Q: The target is a DUF3572 domain-containing protein from Alphaproteobacteria.

Target sequence: MQQEAAEALALEALGWIASQEDLMGVFLGATGSDVATVRAQAQDPQFLVSVLDFLLMDDAWVIGFCDAQGRAYDAPMRALAALPGGAQMHWT

Starting binder: QRRRIIRAFRRFFRRFARLYRRAGPGNRELIRYLARAFARLIRRLARRYGLSPEEMEELERMEREFMRELQ

The two are predicted to dock like this:
Amino acid sequence: MQQEAAEALALEALGWIASQEDLMGVFLGATGSDVATVRAQAQDPQFLVSVLDFLLMDDAWVIGFCDAQGRAYDAPMRALAALPGGAQMHWT
Amino acid sequence: QRRRIIRAFRRFFRRFARLYRRAGPGNRELIRYLARAFARLIRRLARRYGLSPEEMEELERMEREFMRELQ
């Protein structure tokens, strides 16, 4: 997966999270973020890594996103691997 | 095929429109902003695949038309 395609998927995932009122609140809490920070960083690949990391914490969220958007269930993981810093977040 | 990029662009914008309409008022502006950020990414990808200036302008027109529909 190309980096731009991975960034696009992560933006789509963030939009899906934001459309889920309760899940958006959980995302902001888990990432230590707020809506203003999300707007400022939405195009930053490092922030987009955190969006995919969040989504991948729960299989139900991955399934819900992929079903809603018509994506293969492995697409979020492949997108994470294609982003700069995505592998870095998993090196520990 | 370059036509696949234009079709993908339309599909993704329709998906953002659905997400926008379902979101609560506080998150709608964020989703609208994300749709614009998505459009910038797709234009970068289209340039990488060598879309013509005419095709690039079509993508820009599509973005403007679509963003108008979100308000």
């Amino acid at each position: 997966m190309q980096q731009e395609a991975a960034e696009a998927l992560a933006l789509e995932a963030l939009g899906w999270i934001a459309s889920q009122e309760d899940l958006m609140g959980v995302f902001l809490g888990a990432t230590g973020s707020d809506v203003a920070t999300v707007r400022a960083q939405a195009q930053d690949p490092q922030f987009l890594v955190s969006v995919l990391d969040f989504l991948l914490m729960d299989d139900a969220w991955v399934i819900g996103f992929c079903d809603a958007q018509g994506r293969a269930y492995d697409a979020p993981m492949r997108a994470l691997a294609a982003l700069p810093g995505g592998a870095q977040m998993h090196w520990t | 095929q370059r036509r696949r990029i234009i079709r993908a662009f339309r599909r993704f914008f329709r998906r953002f429109a659905r997400l926008y309409r379902r979101a609560g008022p506080g998150n709608r502006e964020l989703i609208r902003y994300l749709a614009r950020a998505f459009a910038r990414l797709i234009r970068r990808l289209a340039r990488r695949y060598g879309l013509s200036p005419e095709e690039m302008e079509e993508l820009e027109r599509m973005e403007r038309e679509f963003m108008r529909e979100l308000q």

A: All structures and outcomes here are computed, not measured, with each effect judged by scoring a predicted interface.

Q: The first round makes the binder substitution E29G, in helix 2, where the glutamate grazes target R39. What happens?

A: It is predicted to be neutral, so the starting design remains the baseline. Glycine also grazes R39, suggesting the acid contributes little.

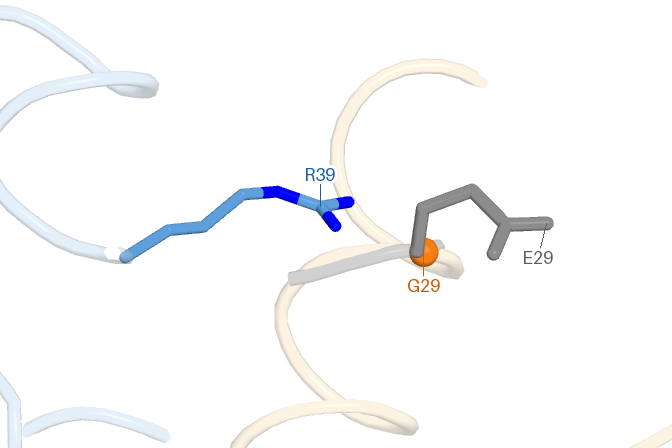
E29G beside target R39, with the old side chain gray, the new one orange and the target blue. In every panel, a dashed line is a polar contact in that particular model; the description keeps to bonds found in a majority of the models.

Q: What about G24S, at a loop glycine just reaching target E21?

A: Predicted binding is about the same, and glycine stays. Serine's contact is equally marginal.

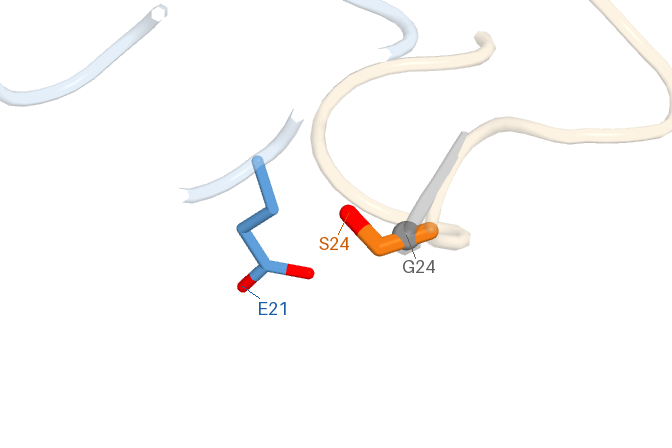
G24S beside target E21.

Q: N27E and F38P come together in helix 2. Binder N27 packs against target A18 and hydrogen-bonds to its backbone, while F38 rests on target A8.

A: The pair is far inferior by the score and is dropped. No reliable binding arrangement emerges. Proline may disrupt the helix, but neither substitution is tested alone.

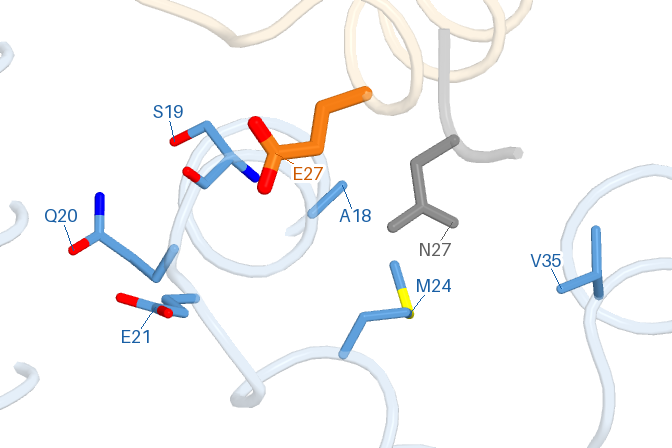
N27E with target A18, S19, E21 and M24.

Q: And L41Y, where the helix 2 leucine lies against target E7 and A8?

A: Predicted binding is much weaker, so leucine stays. The binder cannot be placed with confidence; tyrosine is probably too bulky this close to the target helix.

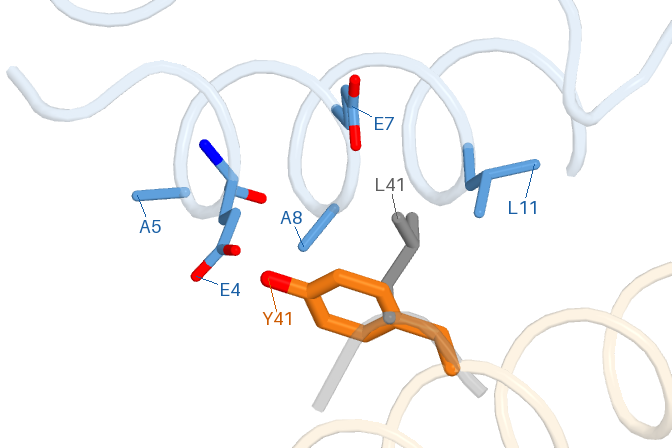
L41Y with target E4, E7, A8 and L11.

Q: In helix 1, binder L19 touches target G15, W16 and S19. What does L19E do?

A: It is expected to reduce affinity sharply and is discarded. The modelled placement becomes uncertain, perhaps because the carboxylate would be partly buried near target E12.

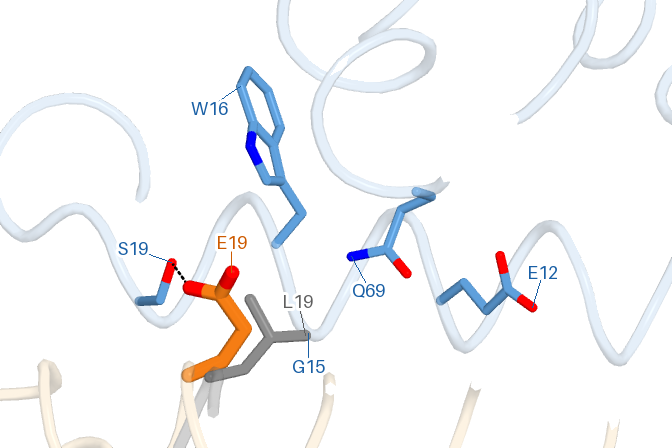
L19E with target E12, G15, W16 and S19.

Q: Next come R15Q and L41V. Binder R15, in helix 1, forms a salt bridge with target E12 and hydrogen-bonds to the target Q69 backbone, but lies near target R71. L41 touches target E7 and A8.

A: The pair is superior by the score and becomes the baseline. Glutamine rests against Q69, whose backbone now bonds to binder R11, and valine adds target E4 to leucine's contacts. Less repulsion at position 15 or a better fit at 41 could be responsible.

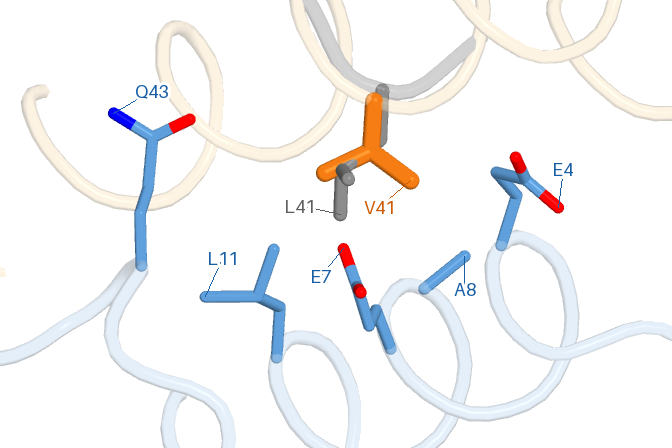
L41V with target E4, E7 and A8.

Q: What about Q15R with L45R? Binder Q15 touches target Q69, and L45, in helix 2, touches target Q2 and E4.

A: Predicted binding is weaker, and neither is kept. R15 regains its salt bridge but again approaches target R71, while R45 hydrogen-bonds to Q2 and still touches E4. Charge repulsion or the loss of leucine may outweigh those bonds.

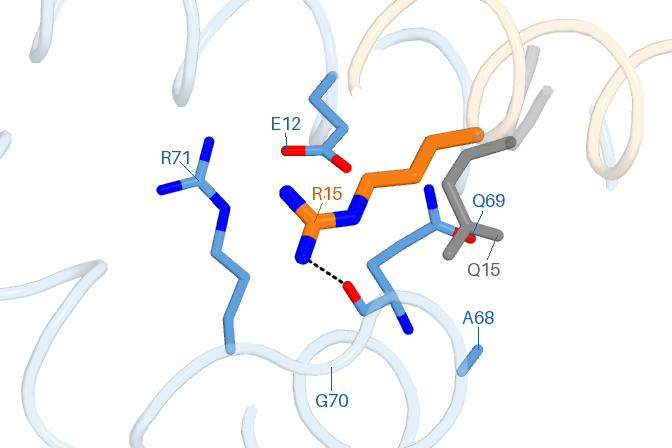
Q15R with target E12, Q69 and R71.

Q: And Y20W, at a helix 1 position with no consistent target contact?

A: The score hardly moves, so tyrosine stays. Tryptophan does not engage the target either.

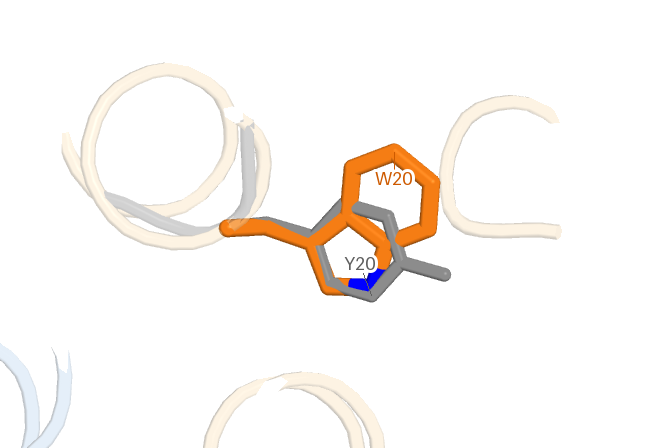
Y20W, with no target residue close enough to draw.

Q: L19N replaces the leucine lying against target G15, W16 and S19. How does it fare?

A: It is expected to enhance affinity and joins the baseline. Asparagine keeps G15 and S19, while binder F16 reaches target L11 and binder F38 reaches target E12. A compact, uncharged amide may suit this partly polar patch better than leucine or the longer, charged glutamate.

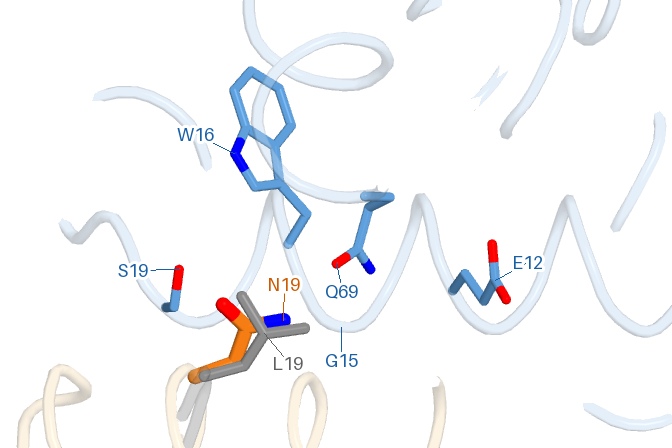
L19N with target G15, W16 and S19.

Q: What about F38H, where phenylalanine now touches target A8 and E12?

A: Predicted binding is stronger, and histidine is carried forward. It retains both contacts, adds target L11 and hydrogen-bonds to E12. A smaller, polar ring plausibly sits more comfortably beside that acid.

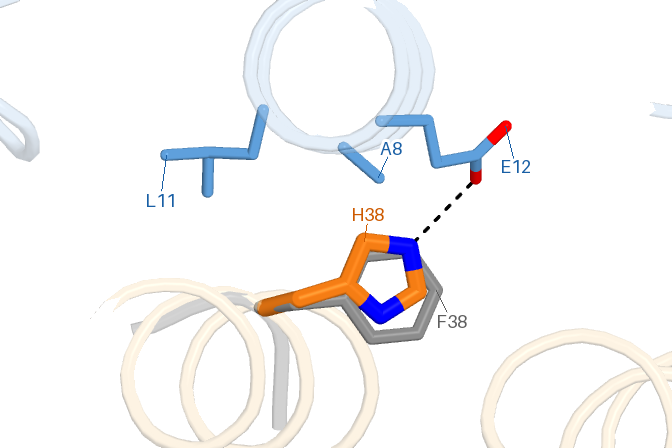
F38H with target A8, L11 and E12.

Q: The binder's loop residue A23 only brushes target A18 and S19. What does A23V do?

A: It is predicted to be deleterious, so alanine stays. Valine packs against S19, but binder Q15 loses the hydrogen bonds it now makes to target Q69, and binder N19 leaves target G15. The added bulk may shift helix 1.

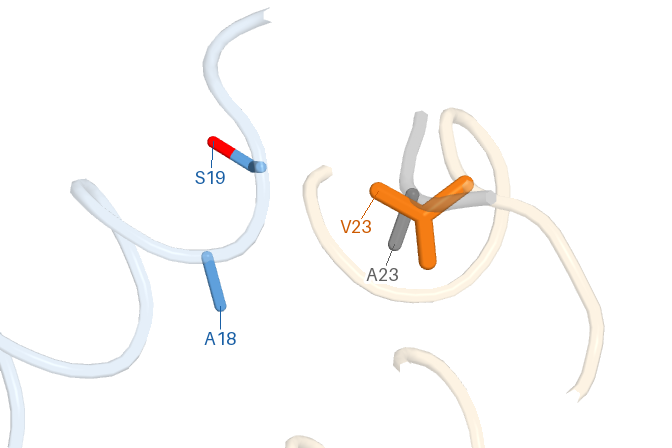
A23V with target A18 and S19.

Q: And E63Q, in helix 3, where the glutamate has no lasting target contact?

A: Expected affinity is essentially unchanged, and the baseline stands. Glutamine also stays off the target. Binder Q15 loses its bonds to target Q69 here too, so their loss alone probably does not explain the previous round.

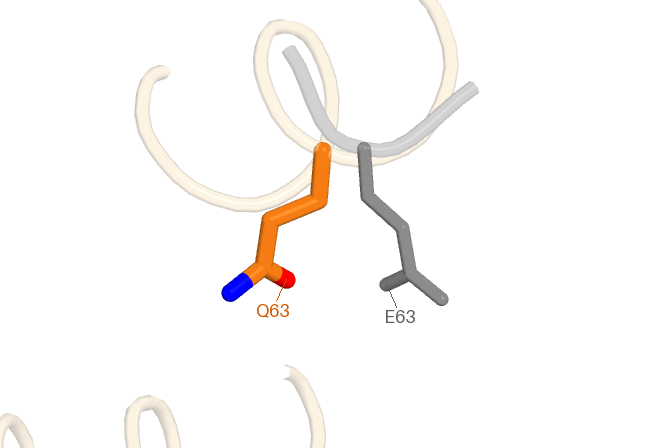
E63Q, with no target residue within drawing range.

Q: E29G returns alongside A37L, both in helix 2. Binder E29 grazes target R39, and A37 touches target L11 and Q43.

A: Together they are predicted to be neutral and are not adopted. The glycine backbone hydrogen-bonds to R39 and leucine adds target A42. There seems to be room at 37, with no evident reward for filling it.

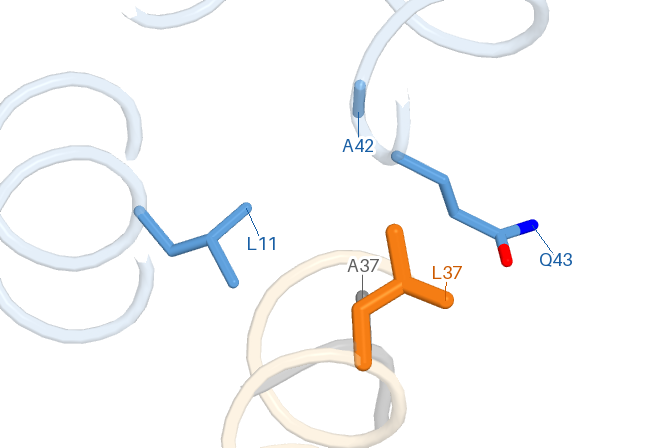
A37L with target L11, A42 and Q43.

Q: How about F12I with Y33F? Binder F12, in helix 1, touches target E12. Y33, in helix 2, lies against target R39 and hydrogen-bonds to target Q43.

A: The pair is comparable by the score, leaving the baseline in place. Both packing contacts survive, but the Q43 bond goes with the hydroxyl. Binder H38 also loses its bond to E12, suggesting neither bond is essential.

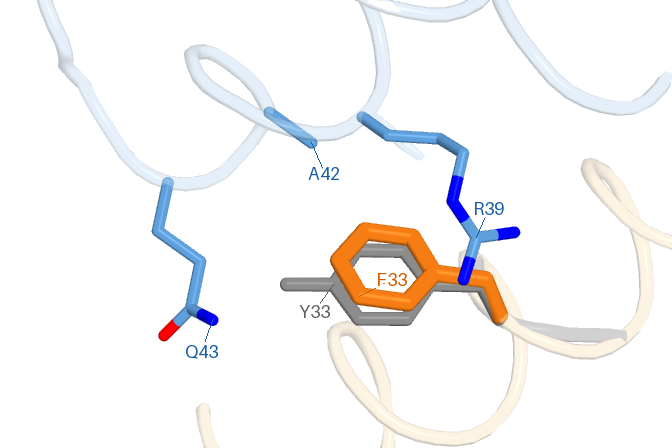
Y33F with target R39, A42 and Q43.

Q: What does A23Q do to the alanine's light contact with target A18 and S19?

A: Predicted binding is far weaker, and alanine is retained. Glutamine still only brushes them, while binder N19 loses target G15, binder N27 stops packing against A18, and binder Q15 loses its bond to the target Q69 backbone. As with valine, a larger residue may unsettle its neighbours.

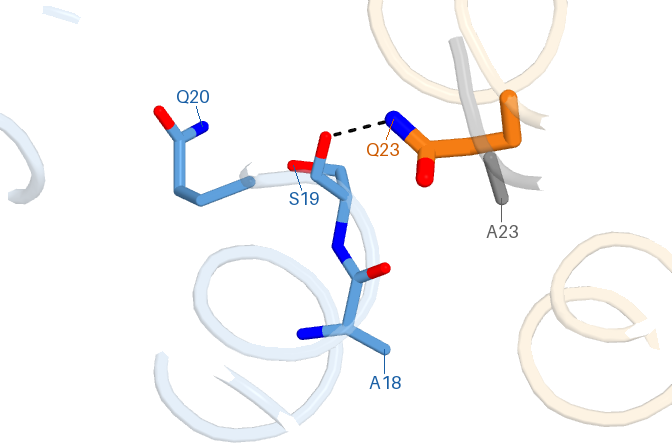
A23Q with target A18, S19 and Q20.

Q: And N27H with L34F, in helix 2? Binder N27 bonds to the target A18 backbone, and L34 rests on target L14.

A: The pair is inferior by the score and is set aside. Both keep those contacts and reach target M24, and phenylalanine adds target V38 and A42, while binder L30 loses V38. Crowding is possible, but the contacts do not clearly explain the result.

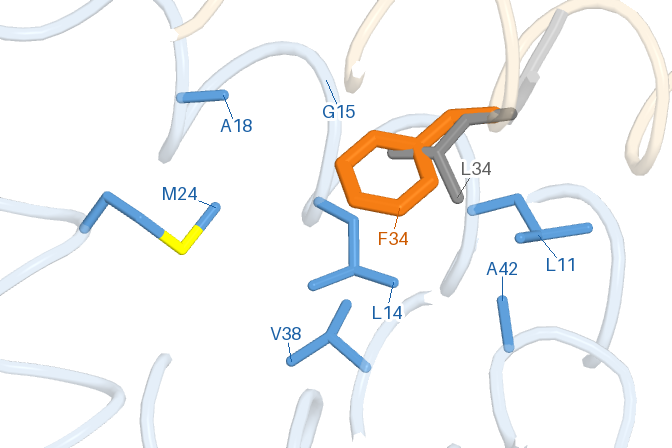
L34F with target L14, M24, V38 and A42.

Q: Which design is best overall?

A: The one carrying R15Q, L19N, F38H and L41V. Its predicted binding is far stronger than the starting design's, and its interface is modelled with confidence.

Final binder: QRRRIIRAFRRFFRQFARNYRRAGPGNRELIRYLARAHARVIRRLARRYGLSPEEMEELERMEREFMRELQ

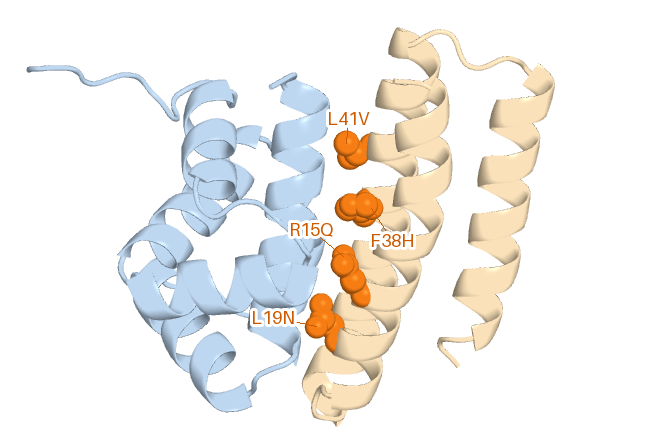
The final complex, with the target pale blue, the binder pale orange and the changed side chains as orange spheres.

Q: What does this target want from a binder?

A: The predictions favor an interface carried mainly by helix 2. Binder L30, I31, L34, A37, V41 and L45 supply aliphatic packing, and R44 and R48 form salt bridges with target E7 and E4. Binder N27 bonds to the target A18 backbone, while Y33 and R40 bond to target Q43. From helix 1, binder F12 and F16 lie against target E12.

The clearest preferences are for a compact, neutral amide at binder position 19 and a polar ring at 38, each supported by a single substitution. Glutamine at 15 and valine at 41 are favored as a pair, and position 23 does best kept small.

The predictions argue against glutamate at 19, tyrosine at 41, and valine or glutamine at 23. With less certainty, because the evidence comes from pairs, they also disfavor proline at 38, arginines at 15 and 45, and larger residues at 27 and 34, even where these add contacts.